The target is an Ssl1-like domain-containing protein from Eumetazoa.

Target sequence: GIPLKRLYDFNRVFEHHGQVRLGMMRHLYVVVDGSRTMEDQDLKPNRLTCTLKLLEYFVEEYFDQNPISQIGIIVTKSKRAEKLTELSGNPRKHIASLKKAVDMTCHGEPSLYNSLSIAMQTLKLVFYIYYL

Starting nanobody, numbered sequentially like the target: QVKLEESGGGLVQAGRSLRLSCAASEHLSSDYNMGWFRQAPGKERESVAVINASGSRTSYADSVKGRFTISRDNAKKTLYLQMNSLKPEDTAVYYCAARHVDDPFDLSWGQGTQVTVSS

The predicted pose of the binder on its target:
């Protein structure tokens, strides 16, 4: 499907008086739709493979602009969500996992709720979510 | 585990330059992204400039682009910030930070160095 960007900015509350924002040290979670419709071939070779290849380029560009931040990648299918990569500032780890992910089976329906639950379990700091 | 110590701050007239240094302990490896941050009185700490572990990529806050240059010397385990054309609004405590590329919780801060820019 068409990628949907969704941006969430959650600030950590510190012990004294309020929130501290770290700026360029933010965490980004990218949610990849792995549901059944992503095997459709209206984009070649299919929607999933096209999305994953675009995400490889996005990861490299993101770290060029945000070298001290970190990315985590989540896949959602069959009304579940699971981590494809752990939160990391190492773009090579993400790219290697994305290259392997082109062989995944598309299945069922996505769950944004379960995807957000995984992201929130990992971080109590500012993070962003991109849905692709 | 990484210890960071800033130096080079001080009082300087607007339009002049300063160079900040951040010395890192022996625990710093080639797997740390680094950056300079600043905090003015009554304001939140903000990112100024960041540099990736290899030194090949940098990013700057819009307010400092073209005036500040971040660099690092991995052999000396030292981070630099060259601050040219200083303005009164650059007045702040400047902090060095280092964060491990694969461990988001391995984040270290220096104690800060004061930069004061007078008219």
């Amino acid at each position: 499907g068409i990628p949907l960007k969704r941006l969430y900015d959650f600030n950590r509350v510190f012990e004294h008086h309020g929130q501290v924002r770290l700026g360029m040290m933010r965490h980004l979670y990218v949610v990849v739709d792995g549901s059944r419709t992503m095997e459709d071939q209206d984009l070649k070779p299919n929607r999933l493979t096209c999305t994953l290849k675009l995400l490889e380029y996005f990861v490299e560009e993101y770290f060029d602009q945000n070298p001290i931040s970190q990315i985590g990648i989540i896949v959602t299918k069959s009304k579940r969500a699971e981590k494809l990569t752990e939160l990391s500032g190492n773009p090579r780890k993400h790219i290697a996992s994305l290259k392997k992910a082109v062989d995944m089976t598309c299945h069922g329906e996505p769950s944004l709720y379960n995807s957000l639950s995984i992201a929130m379990q990992t971080l109590k700091l500012v993070f962003y979510i991109y849905y692709l | 585990q990484v210890k960071l110590e800033e130096s080079g701050g001080g009082l300087v007239q607007a339009g002049r330059s300063l160079r900040l240094s951040c010395a890192a302990s022996e625990h710093l490896s080639s797997d740390y992204n680094m950056g300079w941050f600043r905090q003015a009185p009554g304001k939140e700490r903000e990112s100024v400039a960041v540099i990736n572990a290899s030194g090949s990529r940098t990013s700057y806050a819009d307010s400092v682009k073209g005036r500040f240059t971040i660099s690092r010397d991995n052999a000396k385990k030292t981070l630099y910030l060259q601050m040219n054309s200083l303005k009164p609004e650059d007045t702040a405590v400047y902090y060095c930070a280092a964060r491990h590329v694969d461990d988001p919780f391995d984040l270290s801060w220096g104690q800060g160095t004061q930069v004061t820019v007078s008219s």

All structures and changes in binding described here come from computer prediction, with nothing measured in a laboratory.

Does Arg99→Ile favour binding or disfavour it? It favours predicted binding. In the binder's CDR3, Arg99 lies against the target's Met25, His27 and Gln70 and hydrogen-bonds to His27, whereas isoleucine keeps only Met25. Binder Arg45 gains contact with target Val20 and a backbone hydrogen bond with Arg21, while binder Ser47 loses its bond to the target's Met24 backbone. A nonpolar side chain may suit the methionine better than a charged one does. This variant becomes the running best.

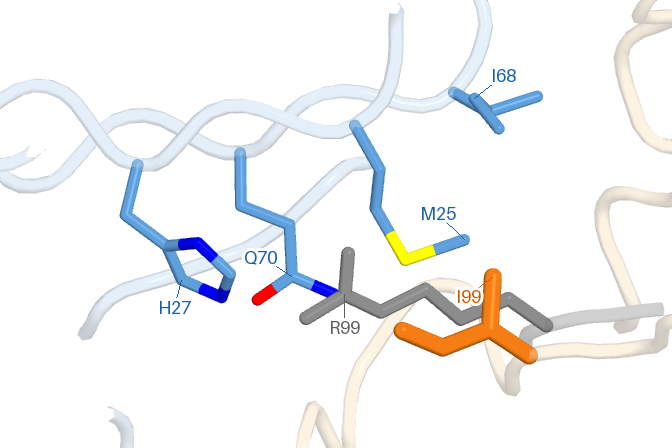
Arg99→Ile beside target Met25, His27, Ile68 and Gln70, with the old side chain gray, the new one orange and target residues blue. Throughout, dashed lines are the polar contacts of just the one model drawn; the description keeps to bonds found in a majority of the models.

How does Val50→Leu alter the interaction between binder and target? The predicted interaction is greatly diminished. Val50, in CDR2, rests against the target's nonpolar Met24, Pro67 and Ile68, but with leucine the binder cannot be placed reliably. Leucine is also hydrophobic, so its extra length may fit poorly among these particular neighbours, though the contacts do not settle the cause. The running best is unchanged.

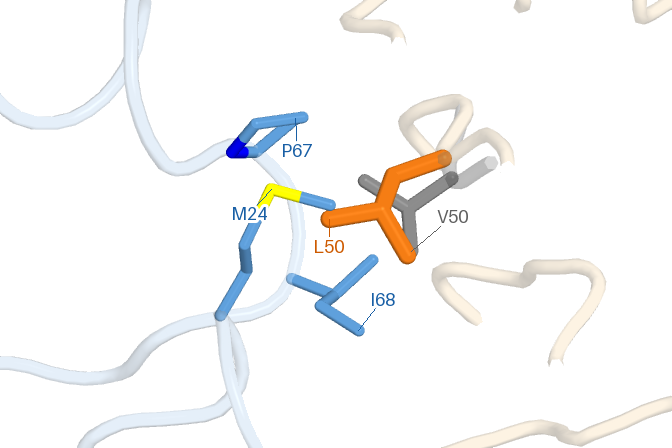
Val50→Leu near target Met24, Pro67 and Ile68.

Up, down or flat: binding after Arg57→Tyr, Ser59→Arg and Phe105→Asn? Sharply down in the prediction, with no dependable binding position. In the running best, CDR2's Arg57 forms salt bridges with Glu60 and Asp64 on a target helix, and Ser59 touches target Pro67. CDR3's Phe105 meets the target's Leu125, Val126 and Ile129. Giving up both charge pairing and a hydrophobic ring could be costly, but no single substitution can be blamed. All three are dropped.

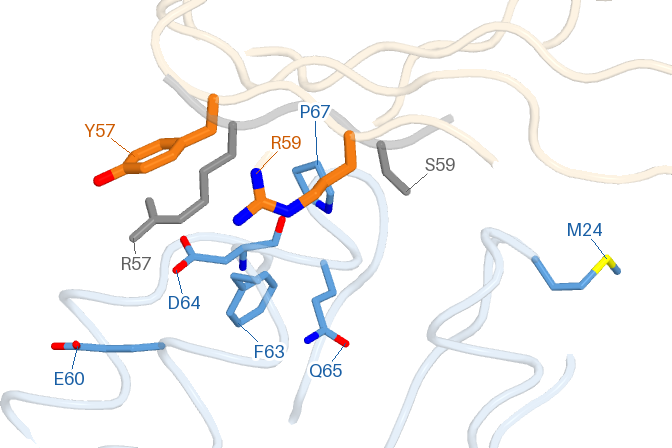
Arg57→Tyr and Ser59→Arg near target Met24, Glu60, Phe63, Asp64, Gln65 and Pro67.

Suppose Ile99→Thr were present: would the nanobody become a poorer binder? Yes, a far poorer one is predicted. Binder Ile99 leans on target Met25, and the threonine variant has no well-defined place on the target. Threonine is branched like isoleucine but is smaller and carries a hydroxyl, which suggests that this spot needs more nonpolar surface. Ile99 stays.

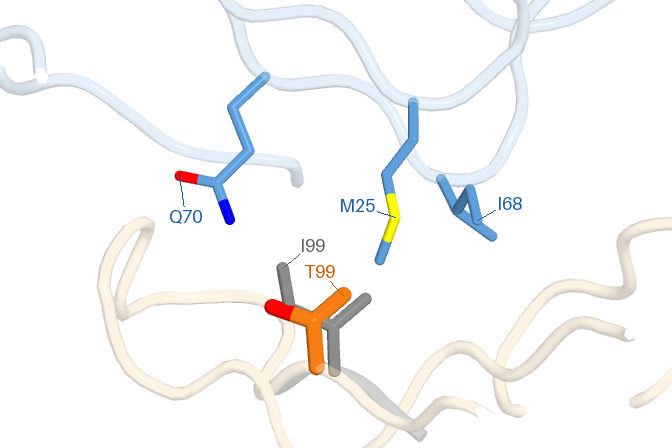
Ile99→Thr near target Met25, Ile68 and Gln70.

Do Asn33→Arg, Thr58→Phe and Ile99→Thr together favour binding or disfavour it? They strongly disfavour predicted binding, and the arrangement of the complex becomes uncertain. Beforehand, Asn33 in CDR1 contacts target Ile68, Thr58 in CDR2 only grazes target Asp64 and Pro67, and Ile99 meets target Met25. Since Thr99 alone already brings a large decline, this variant says little about the two bulkier replacements. None is kept.

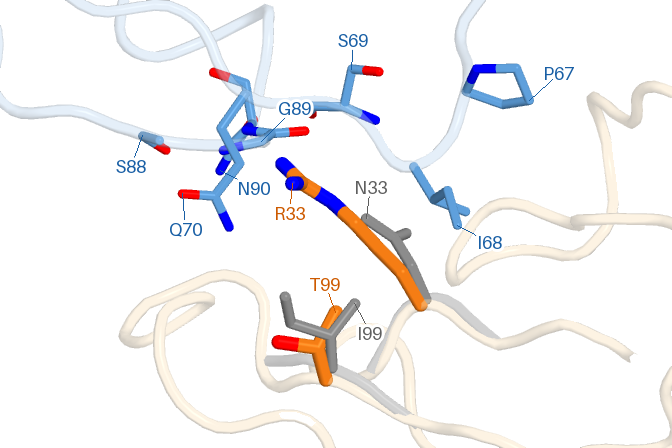
Asn33→Arg and Ile99→Thr, with the variant laid onto the earlier design's pose, near target Pro67 to Gln70 and Ser88 to Asn90.

How do Val50→Pro, Ser59→Tyr and Val101→Lys alter the interaction? The modelled interaction is diminished, and no reliable binding position emerges. In the running best, binder Val50 and Ser59 both touch target Pro67, while Val101 in CDR3 shares a backbone hydrogen bond with Gly89 in a target loop. Proline could distort the binder's backbone, and tyrosine and lysine add bulk, but their effects cannot be separated. The running best stands.

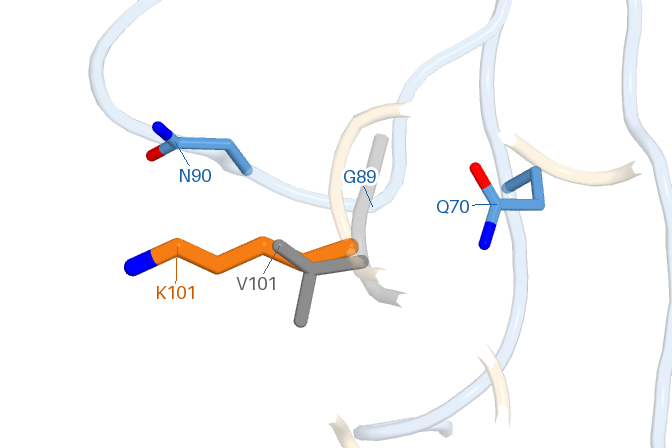
Val101→Lys near target Gln70, Gly89 and Asn90.

Is binding up, down or flat after Pro104→Lys? It is predicted to be far down. Pro104, in CDR3, sits against Gln70 on a target strand, and with lysine the binder's placement is unresolved. Proline restricts the backbone, so a flexible replacement may loosen the loop that presents the neighbouring contacts. Lysine is not adopted.

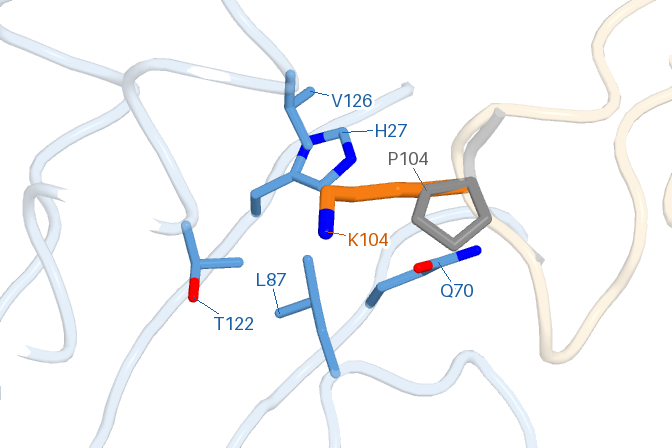
Pro104→Lys, with the variant laid onto the earlier design's pose, near target His27, Gln70, Leu87, Thr122 and Val126.

Suppose Pro104→Tyr were present: would the design bind less well? Yes, it is expected to be a poorer binder, though the decline is smaller than with lysine. No trustworthy arrangement shows what replaces the proline's contact with target Gln70. With both an aromatic and a charged replacement faring worse, proline's compactness or rigidity seems to matter. Pro104 remains.

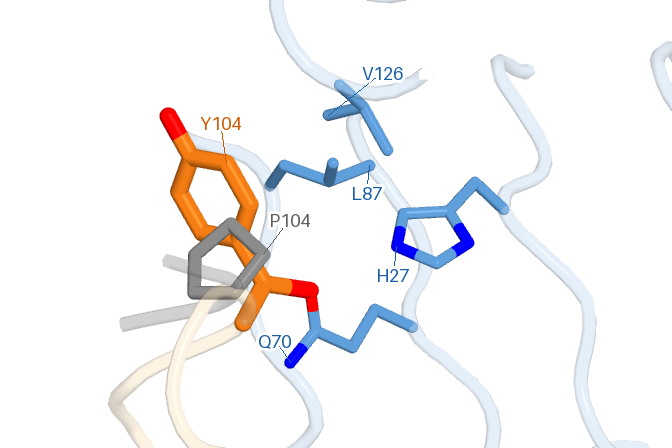
Pro104→Tyr near target His27, Gln70, Leu87 and Val126.

Do Ser59→Gln, Phe105→Tyr and Leu107→Glu favour binding or disfavour it? Together they favour predicted binding. Binder Gln59 keeps serine's contact with target Pro67. Tyr105 retains target Leu125, gives up Val126 and Ile129, and hydrogen-bonds to the Leu123 backbone. Also in CDR3, Glu107 trades leucine's contacts with target Met25 and Tyr130 for a salt bridge with Arg26.

Elsewhere, binder Val101 gains a backbone hydrogen bond to target Gln70 and close contact with Gly89, and binder Pro104 reaches target Leu125. Binder Arg45 loses its bond to target Arg21, Val50 leaves target Met24, and Ile99 leaves target Met25. The new polar pairings may outweigh these losses, though no substitution is tested alone. All three enter the running best.

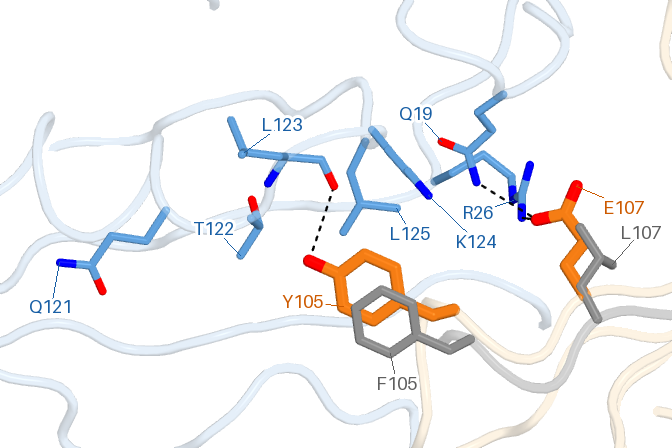
Phe105→Tyr and Leu107→Glu near target Gln19, Arg26 and Gln121 to Leu125.

How do Val50→Leu, Thr58→Arg and Ile99→Phe alter the interaction? The predicted interaction is enhanced. Binder Ile99 now only skims target Arg26 and Ile68, whereas phenylalanine settles against both and reaches Leu22. Binder Leu50 keeps valine's contacts with target Pro67 and Ile68, and Arg58 finds no lasting partner where threonine brushed Pro67. Binder Asn33 gains a hydrogen bond to the target's Pro67 backbone, and the backbone of binder Asp102 gains one to target Gln70.

The larger ring at 99 plausibly fills space, but the credit belongs to the set. Leu50, so costly earlier, is tolerated here, perhaps because its surroundings have shifted and position 50 no longer meets target Met24. This variant becomes the running best.

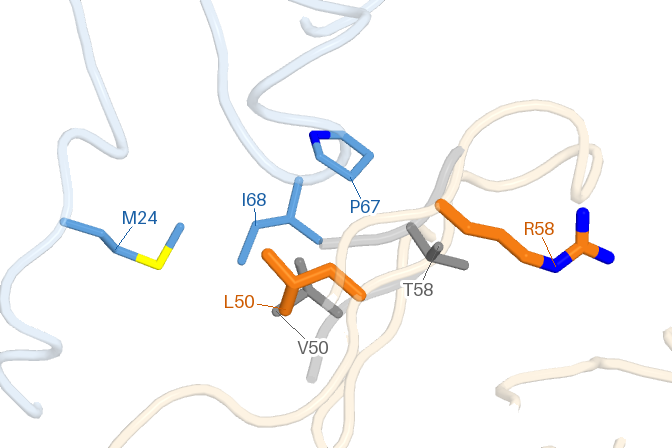
Val50→Leu and Thr58→Arg near target Met24, Pro67 and Ile68.

Up, down or flat: binding after His100→Lys? Steeply down, by prediction, with the binder's position left in doubt. His100, in CDR3, makes only glancing contact with target Gln70, so the contacts do not explain the size of the loss. Histidine may help shape the loop, and it is retained.

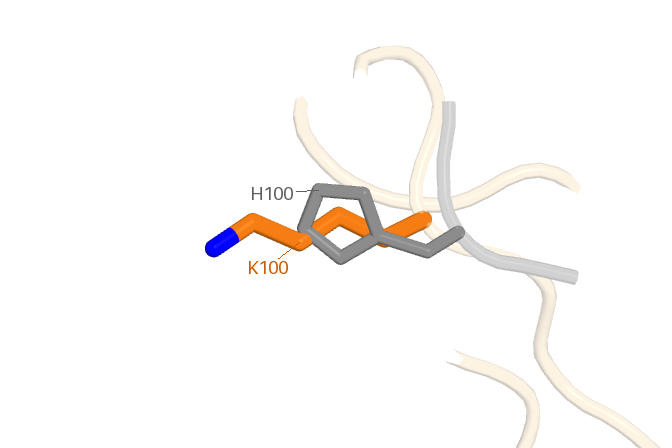
His100→Lys, with no target residue close enough to be drawn.

Suppose Phe99→Asp were present: would this be a poorer binder? Yes, much poorer in the model, which cannot settle on a complex. Binder Phe99 nestles against target Leu22, Arg26 and Ile68. Aspartate might seem a partner for the arginine, but it is short and would put a charge beside hydrophobic side chains. As with threonine, the likely problem is lost nonpolar surface. Phe99 stays.

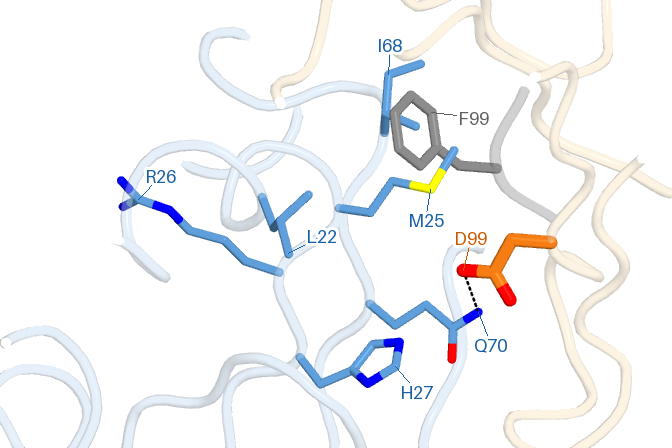
Phe99→Asp near target Leu22, Met25, Arg26, His27, Ile68 and Gln70.

Does Tyr105→Gln favour binding or disfavour it? It heavily disfavours computed binding and leaves no convincing placement. Binder Tyr105 lies against target Leu125 and hydrogen-bonds to the Leu123 backbone. Glutamine can form hydrogen bonds but lacks the broad ring that phenylalanine and tyrosine share. This points to a need for aromatic bulk, in line with the earlier variant containing Asn105. The running best keeps tyrosine.

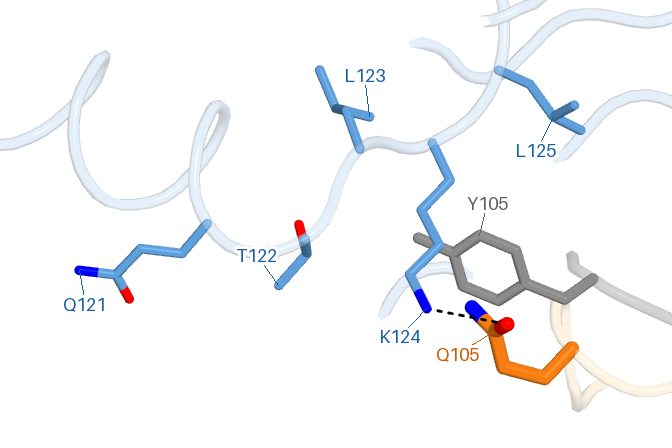
Tyr105→Gln near target Gln121 to Leu125.

How do Gln59→Leu, Asp102→Tyr and Pro104→Arg alter the interaction? The predicted interaction is greatly diminished, and its geometry is uncertain. In the running best, Gln59 touches target Pro67, and Pro104 now meets target Leu87 and Leu125. Asp102, in CDR3, hydrogen-bonds to target Ser88, forms a salt bridge with Lys93 and binds Gln70 through its own backbone. Losing the acid or the proline could each do harm, but this variant cannot apportion it. All three are discarded.

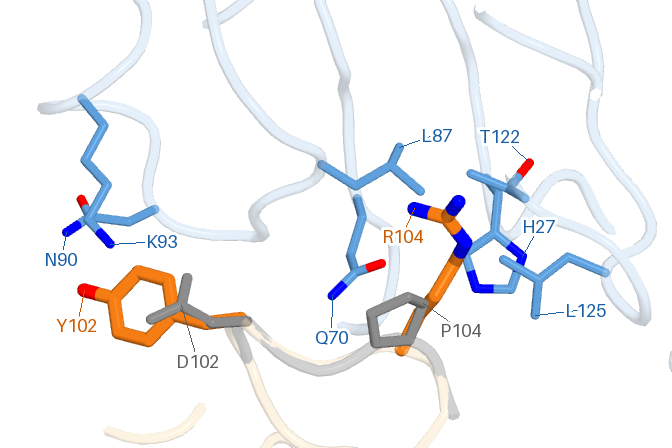
Pro104→Arg and Asp102→Tyr, with the variant laid onto the earlier design's pose, near target His27, Gln70, Leu87, Asn90, Lys93, Thr122 and Leu125.

Is binding up, down or flat after Asp102→Lys? Predicted binding is far down, and the binder has no secure placement. The substitution removes the carboxylate that pairs with target Ser88 and Lys93 and brings a positive charge toward that lysine. Attraction probably turns to repulsion, which supports an acid at this position. Asp102 is kept.

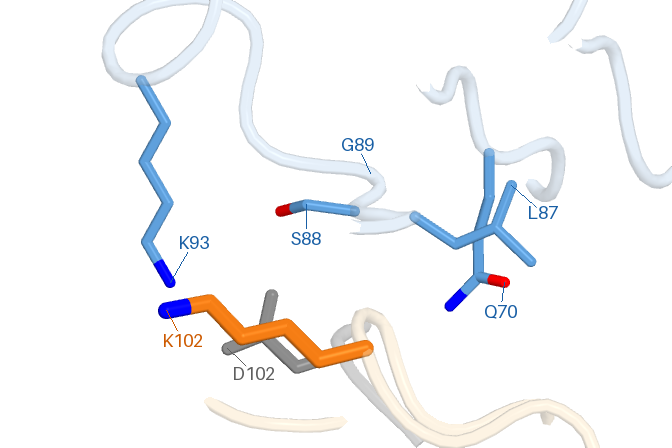
Asp102→Lys near target Gln70, Leu87, Ser88, Gly89 and Lys93.

Suppose Asn33→Gly were present: would the nanobody become a poorer binder? No, it is predicted to become a better one. Binder Asn33 hydrogen-bonds to the target's Pro67 backbone and rests against Ile68, while glycine scarcely reaches Ile68. Binder Asn52 in CDR2, however, now contacts Pro67. Removing the side chain may let this target loop sit more comfortably against CDR2, although the contacts only partly explain the gain. Gly33 is carried forward.

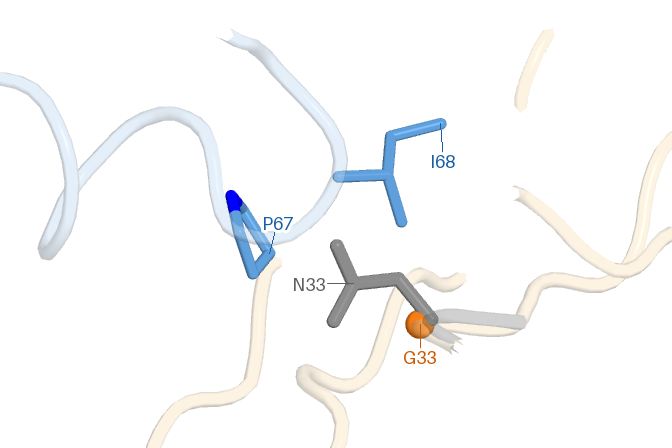
Asn33→Gly near target Pro67 and Ile68.

That variant is the best overall, with a confidently modelled interface and far better predicted binding than the starting nanobody. It carries Asn33→Gly, Val50→Leu, Thr58→Arg, Ser59→Gln, Arg99→Phe, Phe105→Tyr and Leu107→Glu.

Final sequence: QVKLEESGGGLVQAGRSLRLSCAASEHLSSDYGMGWFRQAPGKERESVALINASGSRRQYADSVKGRFTISRDNAKKTLYLQMNSLKPEDTAVYYCAAFHVDDPYDESWGQGTQVTVSS

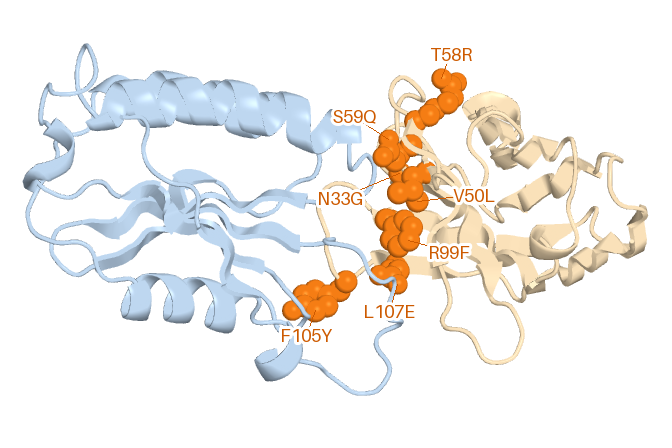
The whole final complex, with the target pale blue, the binder pale orange and side chains that differ from the start as orange spheres.

For this target, the predictions favour a CDR3 that combines hydrophobic contact with well-placed acids. Binder position 99 suits a sizeable nonpolar side chain, here phenylalanine against target Leu22, Arg26 and Ile68. Position 105 suits an aromatic ring, here tyrosine against target Leu123 and Leu125, with a hydrogen bond that now goes to the Lys124 backbone. Binder Asp102 pairs with target Ser88 and Lys93, and binder Glu107, never tested alone, pairs with target Arg26. His100 and Pro104 are best preserved, perhaps because they position the backbone that bonds to target Gln70 and Gly89.

Around the target's Pro67 and Ile68, the predictions favour glycine at binder position 33, with Leu50, Asn52 and Gln59 supplying contacts and Arg57 pairing with target Asp64. Binder framework residues Phe37, Arg45 and Trp109 cover the target's Val20 and Leu22. The predictions argue against small polar or acidic residues at 99, lysine at 100 or 102, replacing the proline at 104 and losing the ring at 105. They also caution against judging position 50 in isolation, since leucine's fate there depends on the rest of the design.